Student: The target is a CYTH domain-containing protein from Gemella: MENIEIEFKNLLTEQEYTRIYDYYKLSNCPDILNVNHYYDTKNYELKNNNCAFRIRISNLLREMTLKIKRDKGNLEINVPVSSEKIPEIISLENLPLEIQEKLKLFKIKDELKLINKIETIRKELKLEKGLLVLDKTTYINNIEDYELEFEVFDYLEGKKEFLSILNNLSLERKKAIPKIARAEHYKKNIQ

The starting minibinder is: SIEEVYRIAYDLYFGLKRGELDPEAYQKFLRMVKEFLENPSTPEEKKERLRSNLKRIESLEKR

This is the structural model for those sequences.
Amino acid sequence: MENIEIEFKNLLTEQEYTRIYDYYKLSNCPDILNVNHYYDTKNYELKNNNCAFRIRISNLLREMTLKIKRDKGNLEINVPVSSEKIPEIISLENLPLEIQEKLKLFKIKDELKLINKIETIRKELKLEKGLLVLDKTTYINNIEDYELEFEVFDYLEGKKEFLSILNNLSLERKKAIPKIARAEHYKKNIQ
Amino acid sequence: SIEEVYRIAYDLYFGLKRGELDPEAYQKFLRMVKEFLENPSTPEEKKERLRSNLKRIESLEKR
């Protein structure tokens, strides 16, 4: 299933995370526990084509996602999965046809290898112009960071509300690179 | 109003992400988008936003 995902991301200090959490009373929202398993070829062909592939297992859903970076939003291909099994290697022929077709456009022929695992405790709250998402993420070696995401349907109205949230809560604008990029950076720094 | 179309699109988008479709709201959305796109007085930037909204809603609905 193809979707264009538009979101604004902001890295947070722990104090900013707590401020958002308390202001919106997110203790009243259920936790979404996401375990993301990211894959790439041995030569990082997905990364080199501005793509990412993951299998997400959570308390709400299980799905494969191919993300393709675009100028406005990301193209996402989401395919539900029934198994909690997380293989170390995925042969391309075992991927859903929709994902295989996209990988063929990038001329990717190598198998996918598990490269990283990211665990996120997420809170979500629907606001007037978008979905507020508050993440506490654990990476390799128990490194943690905090992130605000604001997923929007309309870019301009969503951006206005996102900037208003930052201003009203005195949050510093700190643009965030994708979680997988941060995860790979943390891994590289350990080794 | 065109702002009403944007609000309907917002509700449809997040509903469809949860596997929920309001068929009457969907048909109203399609009808209103067509009316604004065919109206010469609708500014081009707003038409482009409506085309983007339409594409995103239809992609999720085909599931």

Tutor: All structures and outcomes here are computed predictions, untested by experiment.

Student: Does K17P+L60M+K62Y leave binding better or worse than at the start?

Tutor: Worse, by prediction. The binder's Lys17 forms a salt bridge with target Glu151, and its Leu60 rests against target Asn3. The variant can't be placed reliably. Proline removes the charge and may distort helix 1, but its effect isn't isolated.

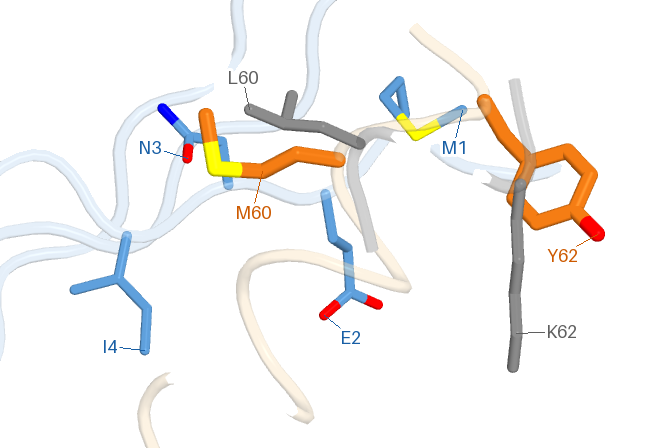
L60M and K62Y overlaid on the parent's pose near target Met1, Glu2, Asn3 and Ile4, with old side chains gray, new ones orange and the target blue. Here and below, any dashes link polar atoms that lie close in one sampled model; the discussion ignores those that don't recur across predictions.

Student: How does Y6T+F14N+K17V compare with the parent in affinity?

Tutor: It is predicted to fall short, with no dependable binding position. It gives up Lys17 and also Phe14, whose ring lies against target Leu131 and Glu151. Small, polar asparagine is probably a poor substitute.

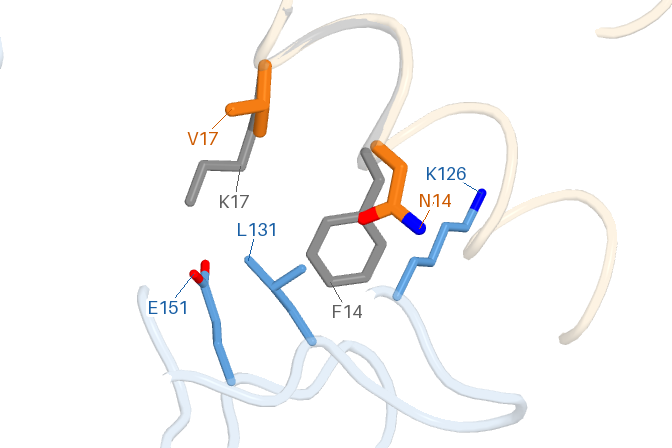
F14N and K17V overlaid on the parent's pose near target Lys126, Leu131 and Glu151.

Student: Does A9G+F14W+K55E raise binding?

Tutor: It does in the prediction, and this design becomes the parent. The larger Trp14 keeps phenylalanine's partners and adds target Lys126, Gly130 and Val152. Where Lys55 had no steady partner, Glu55 meets target Ile4 and pairs with target Arg70. Gly9 only grazes target Phe153, and the binder's Asp11 loses its salt bridge to target Lys126, but the gains apparently outweigh that.

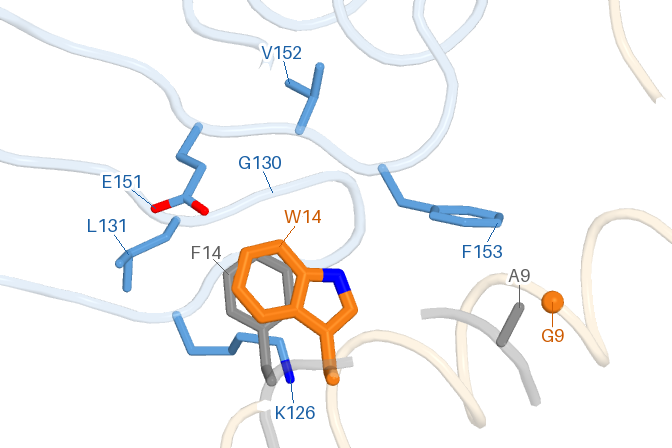
F14W and A9G with target Lys126, Leu131, Glu151 and Phe153.

Student: What happens to binding with N53L+E55A+S59N?

Tutor: It is predicted to drop sharply, and the binding position becomes uncertain. Leucine can't replace Asn53's hydrogen bond to target Asp154, nor alanine Glu55's salt bridge to target Arg70. Either loss could matter.

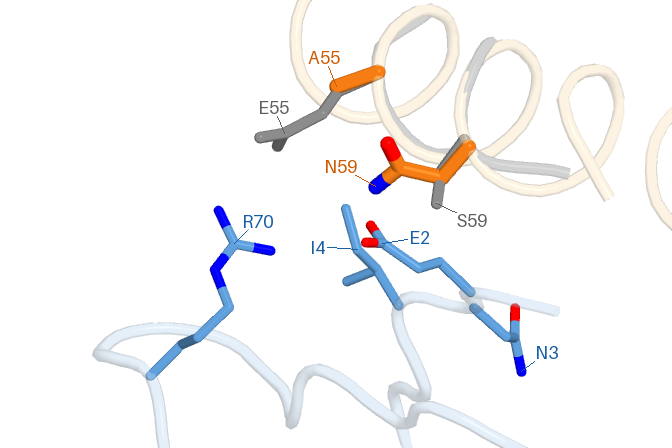
S59N and E55A overlaid on the parent's pose near target Ile4 and Arg70.

Student: Would E48D+E55M+R56F bind less well than the parent?

Tutor: Yes, far less well in the prediction, with no settled placement. The parent's Arg56 hydrogen-bonds to the target backbone at Ile4, Val152 and Phe153. A phenylalanine ring can't do that, and Met55 also forfeits the salt bridge.

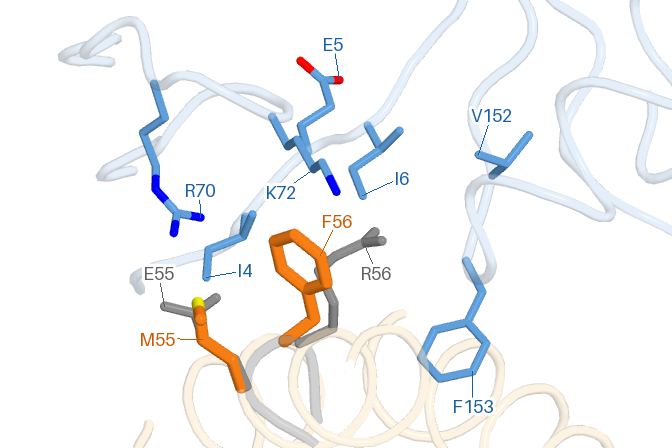
R56F and E55M overlaid on the parent's pose near target Ile4, Arg70 and Phe153.

Student: Is binding better or worse with Y13V+R49Y+R63L?

Tutor: Far worse, as modelled, and no reliable complex emerges. The parent's Tyr13 hydrogen-bonds to target Glu151 and touches target Phe153, while its Arg49 pairs with target Asp154 and Glu157. Removing both plausibly loosens two helices at once.

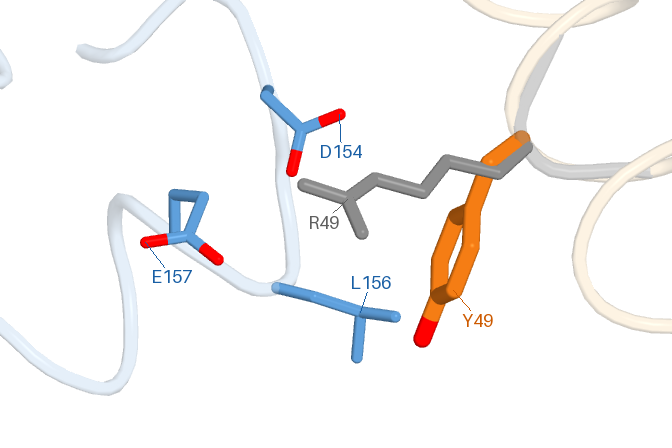
R49Y overlaid on the parent's pose near target Asp154, Leu156 and Glu157.

Student: How does R56Y alone compare with the parent?

Tutor: Its predicted affinity falls far short, and its placement is uncertain. This isolates the binder's Arg56. Tyrosine offers bulk and a hydroxyl, but probably can't match arginine's ability to donate hydrogen bonds to separate stretches of target backbone.

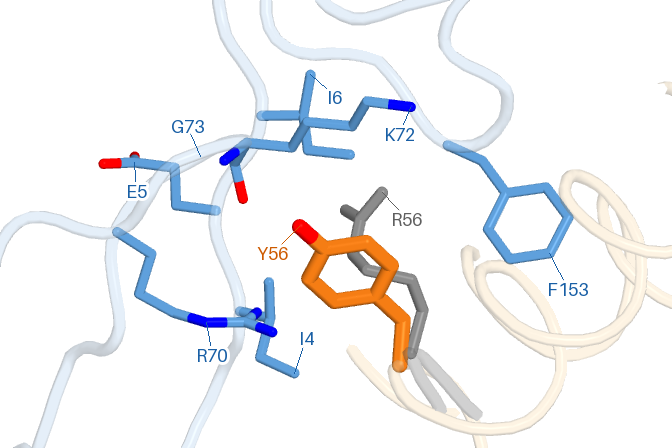
R56Y overlaid on the parent's pose near target Ile4, Ile6 and Phe153.

Student: Say whether Y10R raises binding.

Tutor: It does, by a large predicted margin, giving a new parent. Like tyrosine, Arg10 hydrogen-bonds to the backbone of target Glu128 and lies against target Lys129 and Phe153. It adds salt bridges to target Glu128 and Glu157, although the binder's Arg49 lets go of the latter. Positive charge seems to suit this acidic spot.

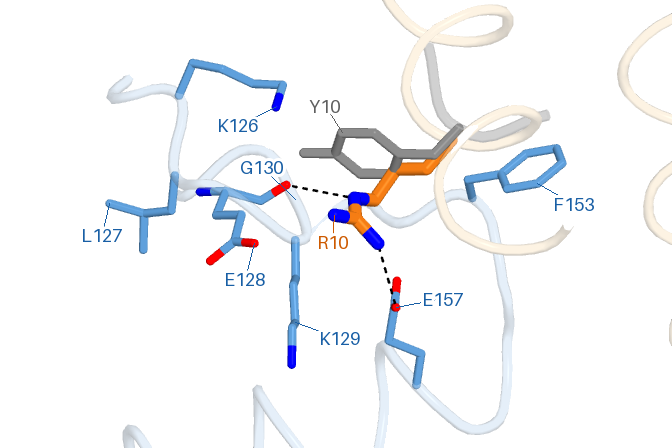
Y10R with target Glu128, Lys129, Phe153 and Glu157.

Student: What happens with W14Y+K17R+L60R?

Tutor: Computed binding goes down steeply. Arg17 keeps the salt bridge to target Glu151, and Arg60 gains a hydrogen bond to target Asn3. Tyr14 bonds to the target backbone but loses tryptophan's packing against Leu131, Glu151 and Val152 there. That loss is a likely cause, though not an isolated one.

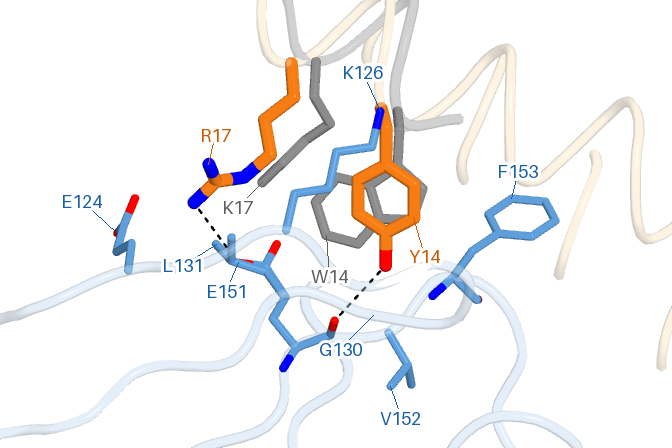
W14Y and K17R with target Lys126, Leu131, Glu151 and Val152.

Student: Would I57V bind less well?

Tutor: No, it is expected to bind about as well, so the parent stays. Valine still touches target Phe153, suggesting that a slightly smaller hydrophobic side chain suffices.

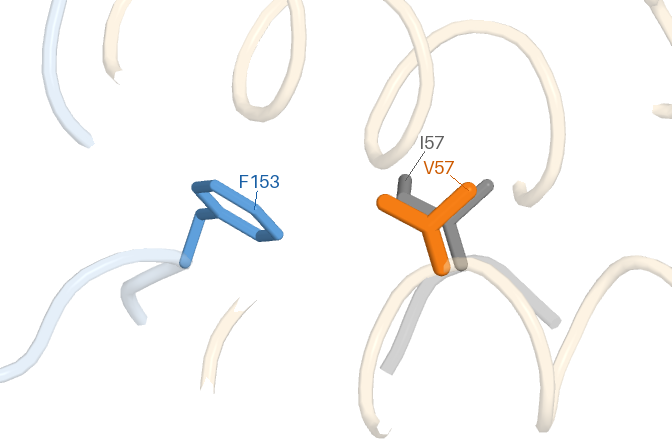
I57V with target Phe153.

Student: Does W14F+E55A+I57V leave binding better or worse?

Tutor: Worse, by prediction. Phe14 no longer reaches target Leu131 and Glu151, and Ala55 loses target Ile4 and Arg70. Since I57V alone is neutral, the other two mutations are the likelier causes.

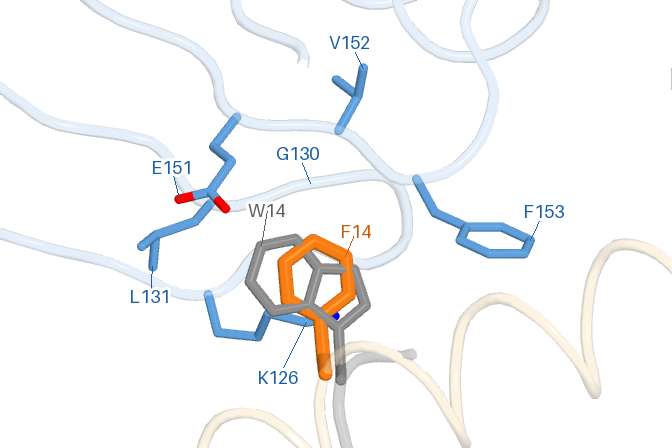
W14F with target Lys126, Gly130, Leu131 and Glu151.

Student: How does R49H+E55Y+L60K compare?

Tutor: It falls short of the parent in predicted affinity. His49 lies against target Lys72, Tyr155 and Leu156, and Tyr55 hydrogen-bonds to target Glu2. These contacts apparently don't repay the lost salt bridges to target Asp154 and Arg70, and Lys60 hardly reaches target Asn3.

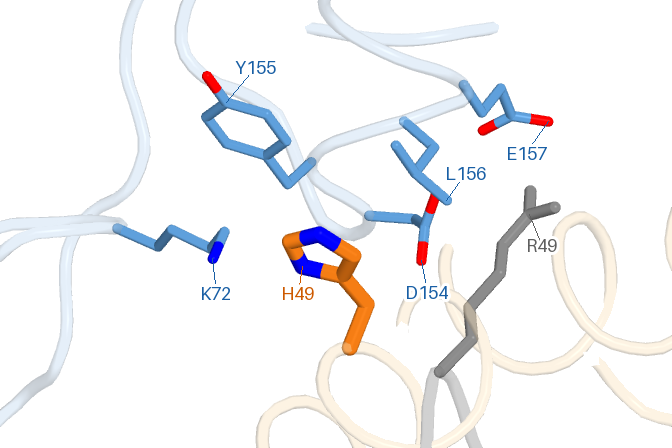
R49H with target Lys72, Asp154, Tyr155 and Leu156.

Student: Does I57Q raise binding?

Tutor: It doesn't; it greatly lowers predicted binding and leaves no trustworthy placement. Isoleucine and valine both give target Phe153 a nonpolar surface, so glutamine's polar amide probably fits badly beside that ring.

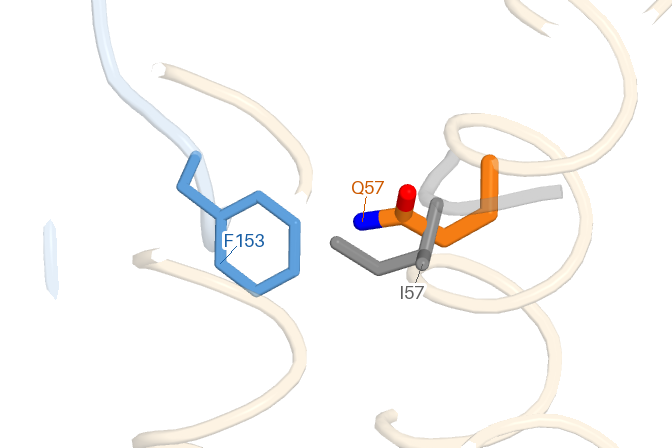
I57Q with target Phe153.

Student: What happens with R49E+E55R+L60V?

Tutor: Modelled binding drops a long way. Glu49 puts negative charge beside target Asp154, likely turning attraction into repulsion. Arg55 loses target Arg70 and Ile4, and the shorter Val60 only brushes target Asn3.

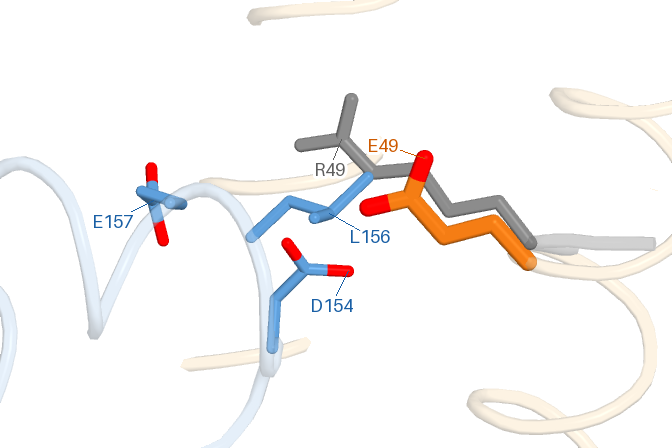
R49E with target Asp154, Leu156 and Glu157.

Student: Would N53W bind less well than the parent?

Tutor: No, about as well by prediction, and it isn't kept. Trp53 preserves asparagine's contact with target Phe153 and hydrogen bond to target Asp154. The binder's Tyr6 gains contacts while its Arg10 loses the salt bridge to target Glu157, so the changes may cancel.

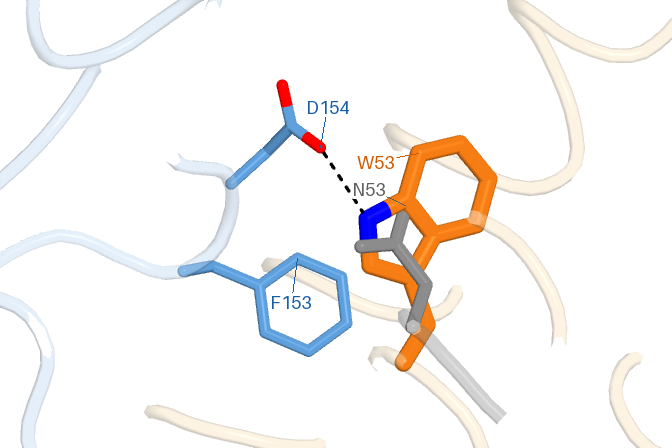
N53W with target Phe153 and Asp154.

Student: Is binding better or worse with S52I+E61V+R63Q?

Tutor: Better, as computed, and this becomes the parent. Ile52 reaches target Lys72, where serine had no steady contact. Gln63 keeps arginine's contact with target Met1 and adds packing and a backbone hydrogen bond at target Glu2. Position 61 has no steady target partner before or after, and no mutation can take sole credit.

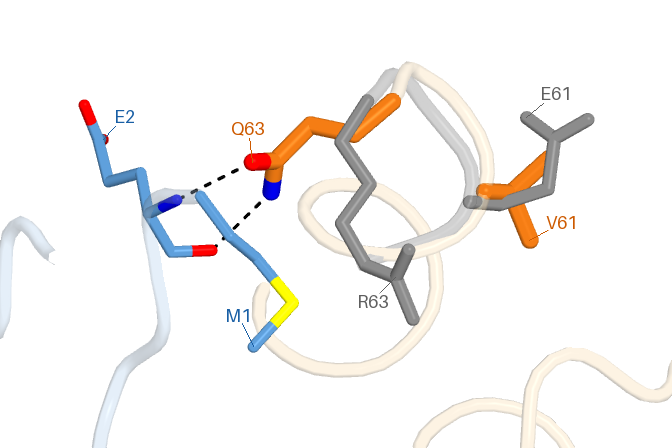
R63Q and E61V with target Met1 and Glu2.

Student: How does W14V compare with that parent?

Tutor: It falls far short in predicted affinity. Trp14 spans target Lys126, Gly130, Leu131 and Glu151, whereas valine reaches only Lys126. It appears too small to cover this patch.

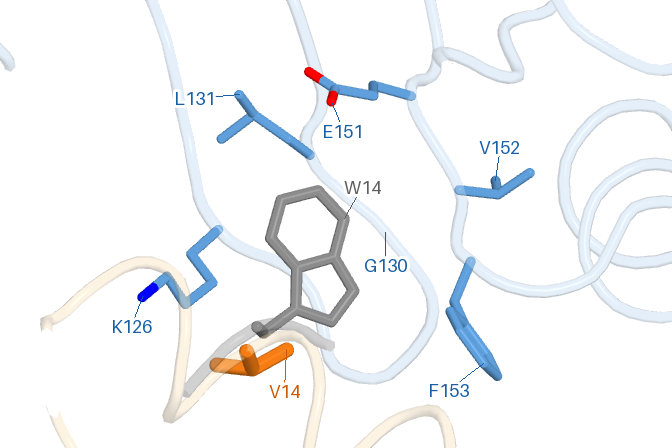
W14V with target Lys126, Gly130, Leu131 and Glu151.

Student: Which design is best overall?

Tutor: The one carrying A9G+Y10R+F14W+S52I+K55E+E61V+R63Q, predicted to bind far better than the start: SIEEVYRIGRDLYWGLKRGELDPEAYQKFLRMVKEFLENPSTPEEKKERLRINLERIESLVKQ

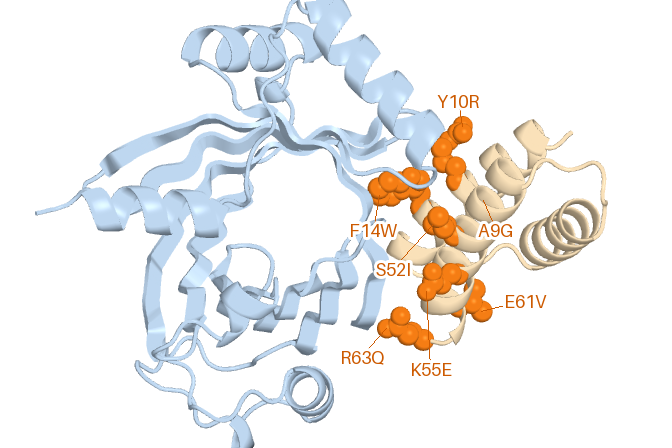
The final complex, with the target pale blue, the binder pale orange and side chains that differ from the start as orange spheres.

Student: What does this target want from a binder?

Tutor: The predictions favor packing around target Phe153, surrounded by matched charges. On binder helix 1, that means arginine at 10 for target Glu128 and Glu157, and tryptophan at 14 for the patch around target Leu131. Tyr13 and Lys17 engage target Glu151, though neither is tested alone.

On binder helix 3, they favor arginine at 56 for the target backbone, and isoleucine or valine at 57. Combined mutations also point to a positive side chain at 49 for target Asp154 and a negative one at 55 for target Arg70. Position 53 accepts asparagine or tryptophan, and Ile52 and Gln63 may usefully extend the interface. The predictions disfavor shrinking Trp14, swapping Arg56 for an aromatic residue, making 57 polar, or reversing the charges at 49 and 55.